Mutations in a helical minibinder against an anti-sigma factor antagonist

The target was an anti-sigma factor antagonist from Actinomycetes, possibly one domain of the full protein. The site was a largely helical surface, with nonpolar side chains flanked by polar and charged ones. All structures and binding outcomes here were computed, and none was measured.

Target sequence: MSPLPIGSGTLREVDVPHDADPGDSAGPAAVPHCAVAESQLGDVRVLTVAGTVDVLTAPQLKAAIAAAAGSSPTAIVVDLTAVEFLASTGMGVLVEAHGQLAPAVRLVVVADGPATSRPLKLVGIANIIDLFSTLDEAVADITG

Starting binder: RSRSERIAEKFNKAMELLVEYKESGDEEVLEEYGEAMRELYEESGGNSREAIEIAAEFVEAVLQ

The binder's third helix lay along target S88, M91, G92, V95, L122 and V123, while Y33 and Y41 of its second helix hydrogen-bonded to the target backbone. Each trial mutated the best design so far and was compared with it.

In trial 1, I52->A and L63->F, both in the third helix, yielded a much tighter predicted binder. I52 had touched target M91, V95, V123 and I125, whereas alanine reached only V95. F63 kept leucine's contact with target L122. Binder M37, R38 and Y41 gained contacts with target G124, I128 and I125, respectively, so the smaller residue at 52 may have let the second helix settle closer. Both mutations were kept.

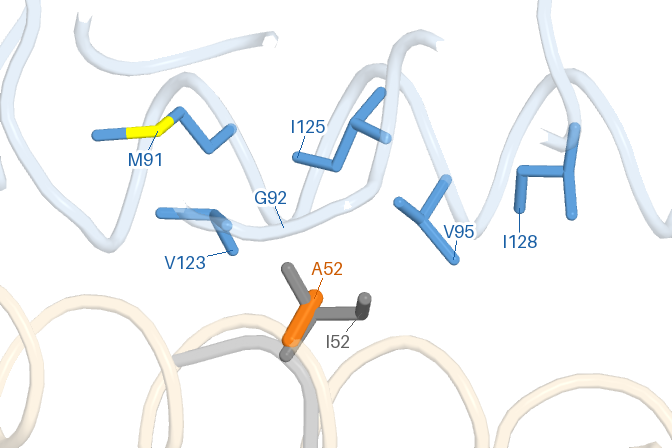
I52->A near target M91, V95, V123 and I125, with the old side chain gray, the new one orange and target residues blue. Here and below, any dashes link polar atoms that lie close in one sampled model; the text goes by what most predictions agree on, which may be fewer bonds.

In trial 2, with Y41->K, S48->A and F63->T, binding was expected to decrease sharply. No reliable complex emerged. Y41 had bonded to the backbone of target V123 and rested on G124, I125 and I128, while F63 had covered target L122. Losing both rings plausibly stripped away nonpolar packing.

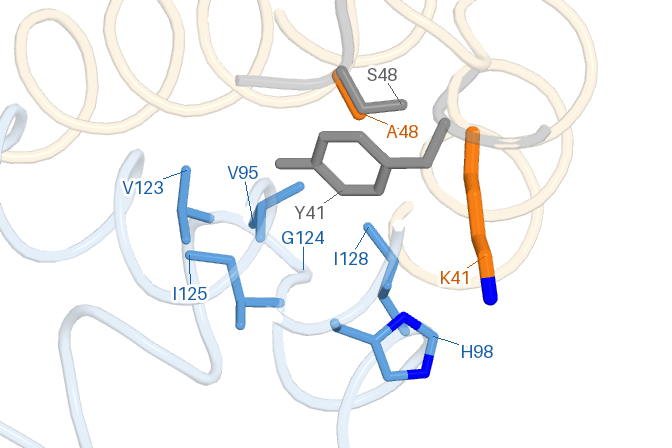
Y41->K and S48->A near target V95, V123, I125 and I128.

Predicted affinity after Y41->F, R49->F and V59->E, in trial 3, was greatly reduced. The binder's placement was uncertain. Phenylalanine lacks the hydroxyl that presumably made Y41's hydrogen bond, and it could not replace R49's salt bridge to target E96. Glutamate at 59 would also bring charge against nonpolar target L122 and V123.

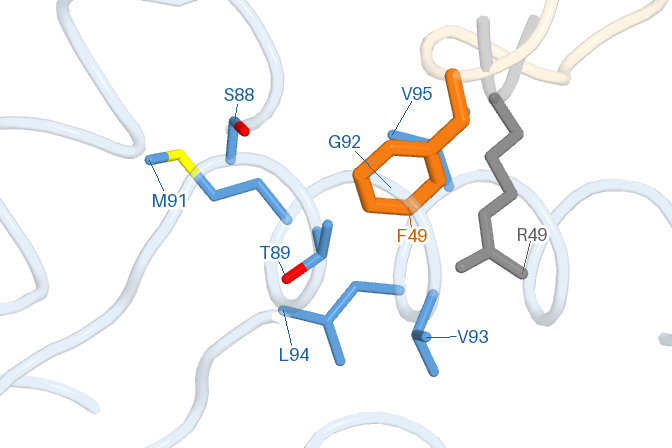
R49->F, overlaid on the earlier pose, near target T89, G92 and V95.

Trial 4 placed S48->Y, R49->Q, E53->Q and A55->M on the binder, and modelled binding was far down. Y48 touched target V95 and I128 and hydrogen-bonded to H98 and G99. However, Q49 lacked the salt bridge, Q53 only grazed the target, and the contacts that M37, R38 and Y41 had gained disappeared. The bulky tyrosine may have held the second helix away.

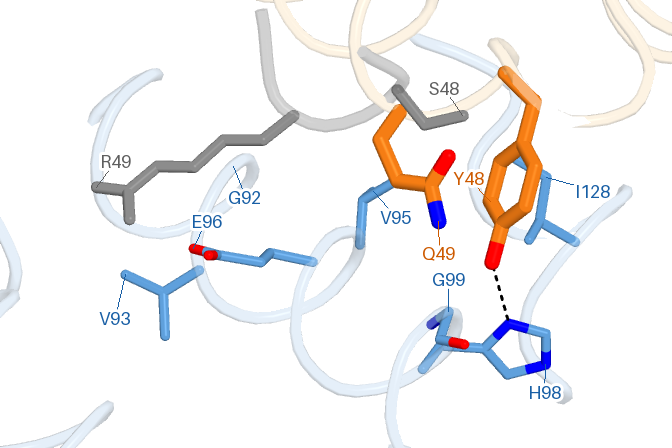
R49->Q and S48->Y near target V95, E96, H98 and I128.

If M37->L, Y41->F and A56->S were made, as in trial 5, the binder was predicted to bind much worse. No dependable pose was found. The Y41 hydroxyl was again missing, and serine put a polar group where A56 had fitted against target S88, M91 and V123. Either could have been costly, as could altering M37 beside target G124.

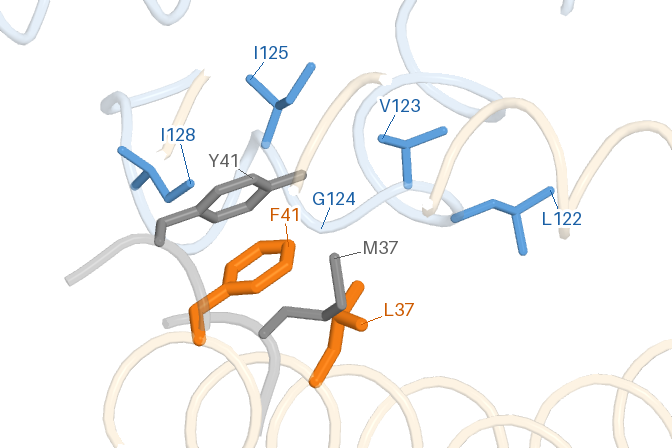
Y41->F and M37->L near target V123, G124 and I125.

The trial 6 binder, bearing A52->N, E53->D, E57->L and V59->I, was predicted to engage the target far less tightly. Its pose shifted. N52 bonded to target H98 and the V95 backbone, I59 moved off L122 onto S88 and M91, and D53 and L57 made no lasting contact. The new hydrogen bonds apparently did not compensate for the disturbed fit.

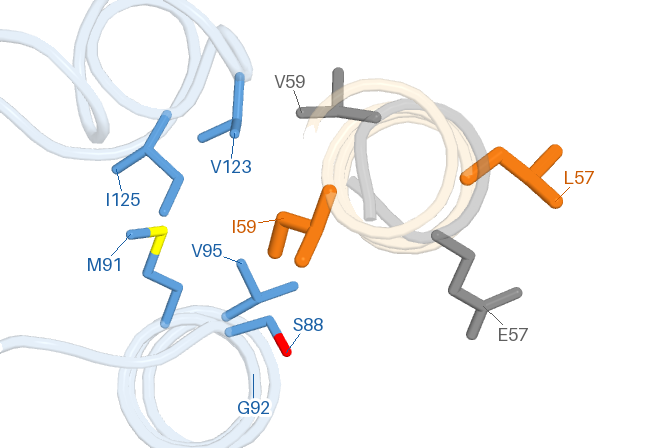
V59->I and E57->L, with the old binder overlaid on the new pose, near target S88, M91 and V123.

In trial 7, Y33->V, G34->R and A52->L yielded a much looser predicted binder. It had no convincing pose. Valine could not reproduce Y33's bond to the backbone of target L122. Arginine added bulk near target N127 and leucine restored it beside V95, so crowding was a possible cause.

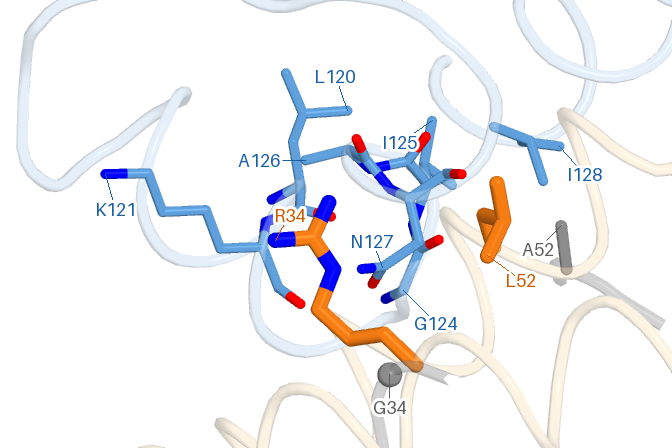
A52->L and G34->R, overlaid on the earlier pose, near target I125, N127 and I128.

With S48->A, R49->G and A61->R in trial 8, binding was expected to increase. A48, like serine, only brushed target V95, and R61 made no stable contact. Glycine gave up the salt bridge to target E96 but also removed a positive charge near target K62. Relief of that repulsion, or of crowding over target G92, may have helped. All three were carried forward.

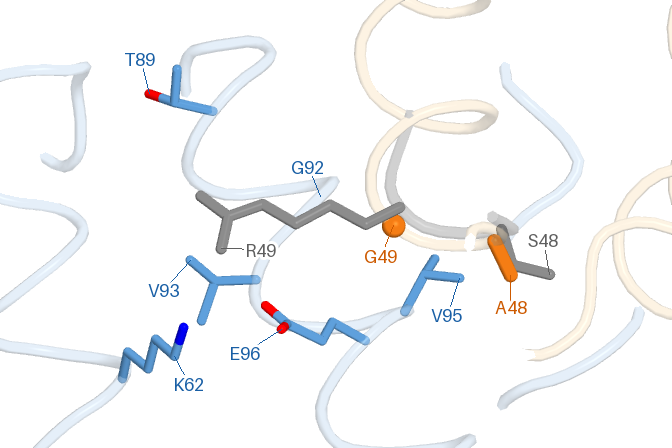
R49->G and S48->A near target K62, G92, V95 and E96.

Predicted affinity after E9->A, R38->K and S44->A, in trial 9, was essentially unchanged. Positions 9 and 44 stayed off the interface. K38 kept the contact with target I128 but lost arginine's bond to the N127 backbone, suggesting that bond mattered little. The mutations were not retained.

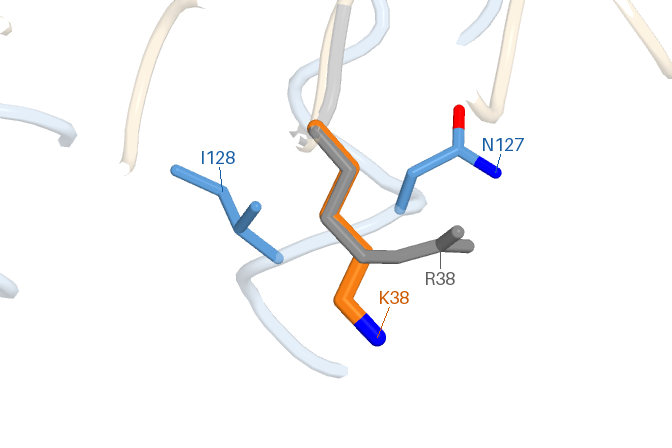
R38->K near target N127 and I128.

Trial 10 introduced Y33->V, M37->Q, Y41->N and E53->L, and predicted binding dropped steeply. The complex could not be modelled reliably. Both tyrosines that bonded to the target backbone were gone, and polar amides replaced the residues lying on target G124, I125 and I128, probably undermining the second helix's hold.

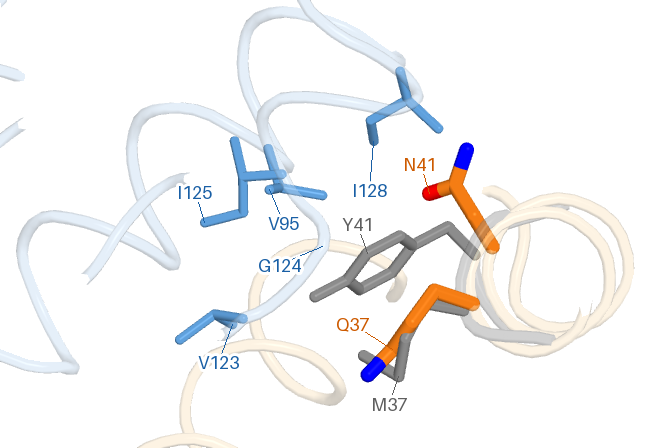
M37->Q and Y41->N, overlaid on the earlier pose, near target G124, I125 and I128.

When Y33->S, G46->P and E53->A were made in trial 11, the binder was predicted to bind better. S33 let go of target L122, but Y21 of the binder's first helix now packed there, and M37 reached target V123. A53 kept target S88 and lost T89, while P46, in a loop, made no contact. Y41 left target I125 and E57 lost a bond to target S88. Y33 was thus dispensable here, perhaps because Y21 took over. All three mutations were kept.

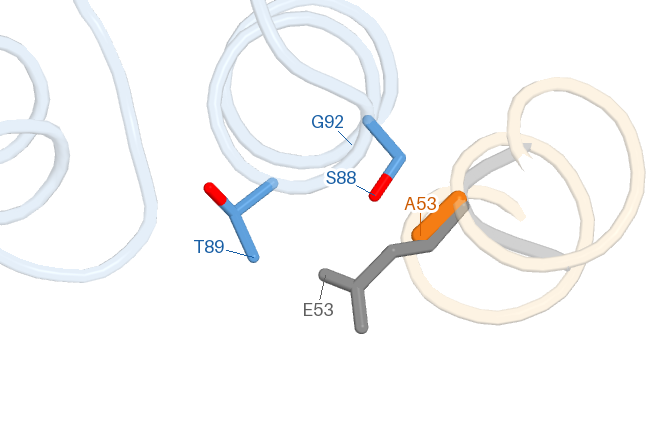
E53->A near target S88, T89 and G92.

The trial 12 binder, bearing Y21->G, G49->L and E57->A, was expected to engage the target far less tightly. Its pose was unresolved. Glycine removed the ring that had covered target L122 and hydrogen-bonded to R118, and could also have weakened the first helix. Leucine may have crowded target G92.

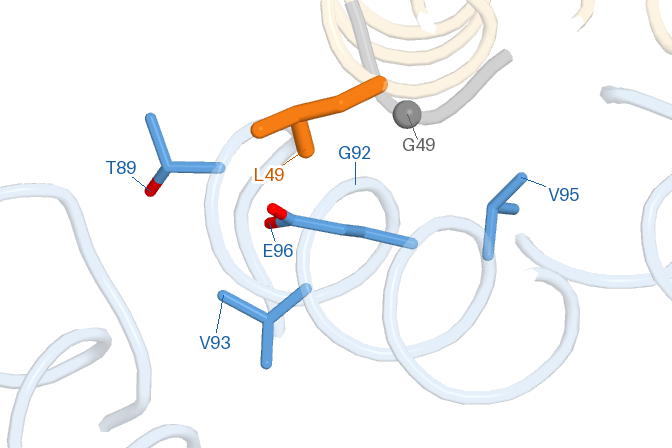
G49->L near target G92, V95 and E96.

In trial 13, Y21->H, R38->L, Y41->H and A52->M yielded a far looser predicted binder. No trustworthy pose remained. Histidine is shorter and more polar than tyrosine and probably could not preserve the bonds to target R118 and V123. Methionine again enlarged the residue facing target V95.

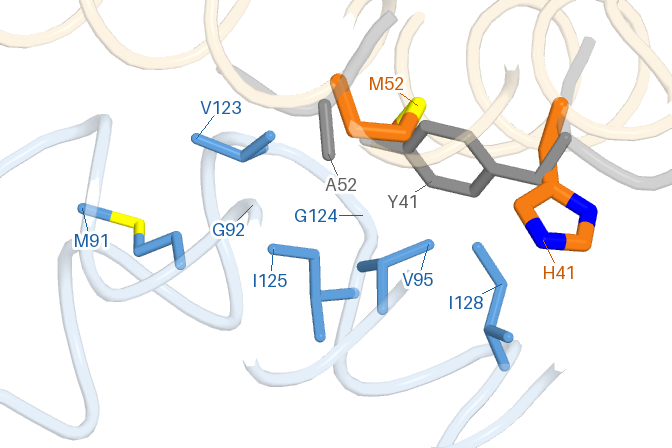
A52->M and Y41->H near target V95, V123 and I128.

With L30->F and A52->D in trial 14, binding was expected to fall greatly. The binder again lacked a clear placement. Aspartate would press a charge against nonpolar target V95, which is generally costly, although a larger ring at 30, close to target R118 and L122, may also have interfered.

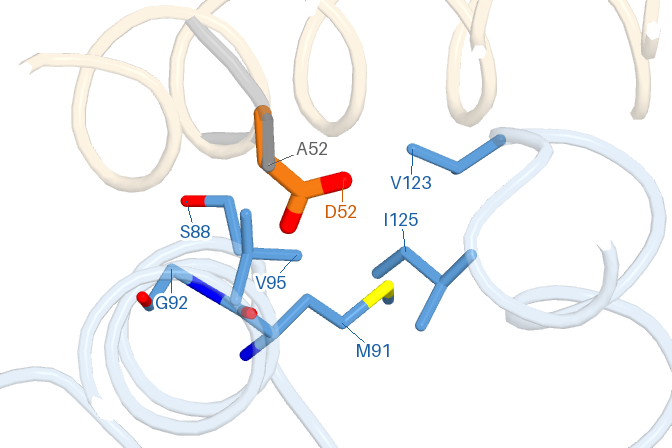
A52->D, overlaid on the earlier pose, near target M91, V95 and I125.

Predicted affinity after K10->L, M37->A, R38->K and A55->M, in trial 15, was improved. A37 largely withdrew from target V123 and G124, while K38 touched N127 as well as I128. L10 stayed off the interface, and M55 only skimmed target V123. Binder L18 and L30 gained contact with target L122, and Y41 regained I125. Trimming position 37 may have allowed closer seating, though its effect was not isolated. All four were carried forward.

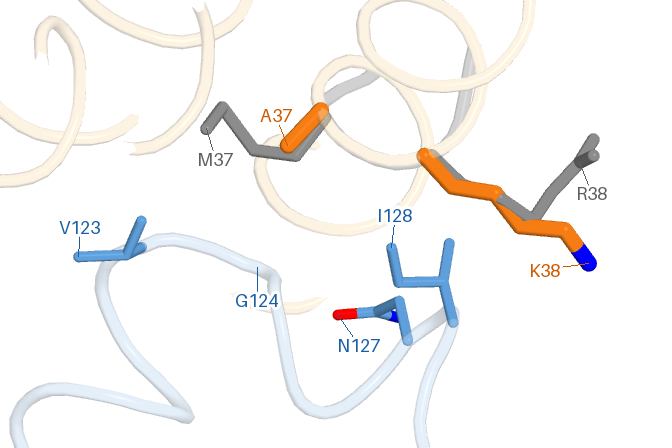
R38->K and M37->A near target V123, G124, N127 and I128.

Trial 16 placed G49->L, A53->W and V59->L on the binder, and computed binding was far down. L49 met target G92 and E96, W53 still touched only S88, and L59 added P119. Binder A56, however, lost target V123. The three larger side chains may have propped the third helix away from the surface.

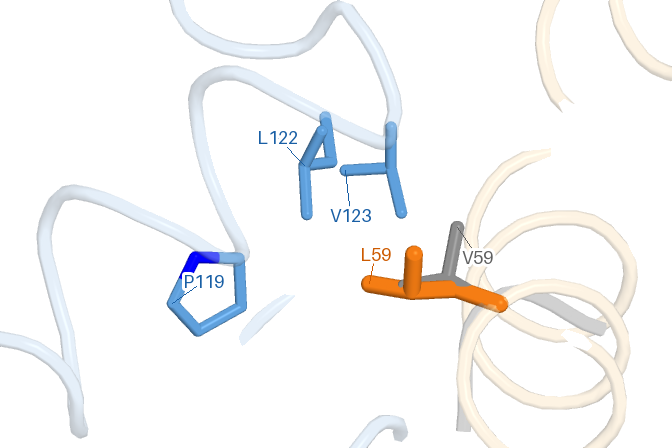
V59->L near target P119, L122 and V123.

If L30->P, E35->L, A48->D and A53->L were made, as in trial 17, the binder was predicted to bind worse. D48 touched target V95, L53 added T89, and L35 stayed marginal. P30 lost target L122, and Y41 lost I125. Proline may have distorted the start of the second helix, since binder E27 and V29 made new contacts, with target R118 and with K121 and L122, respectively. The mutations were discarded.

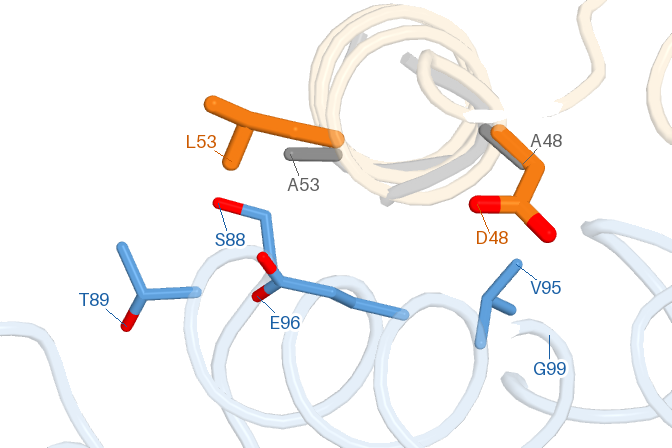
A53->L and A48->D near target S88, T89 and V95.

The best design overall came from trial 15 and included the mutations of trials 1, 8 and 11. It had a confidently modelled interface and was predicted to bind far better than the starting binder.

Final binder: RSRSERIAELFNKAMELLVEYKESGDEEVLEESGEAAKELYEESGPNAGEAAAIMAEFVERVFQ

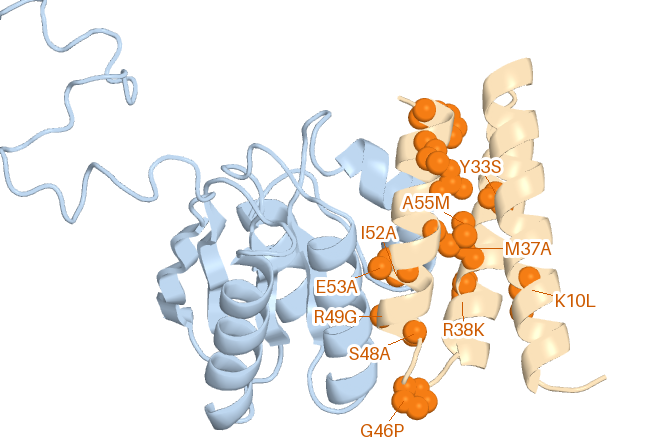
The final complex, with the target pale blue, the binder pale orange and side chains that differ from the start as orange spheres.

The predictions favored nonpolar coverage of target L122, supplied by binder L18, Y21, L30, V59 and F63, with V59 also on target V123. They favored tyrosine at 21, bonded to target R118, and at 41, bonded to the target V123 backbone and packed on I125 and I128. Lysine suited position 38, beside target N127 and I128. Facing target S88, M91, G92 and V95, they favored small residues: glycine at 49 and alanine at 52, 53 and 56. Because mutations always came in groups, these preferences remained inferences. Designs that replaced Y41, enlarged A52 or G49, or put charge against the target's nonpolar residues were predicted to bind worse, even when some gained new contacts.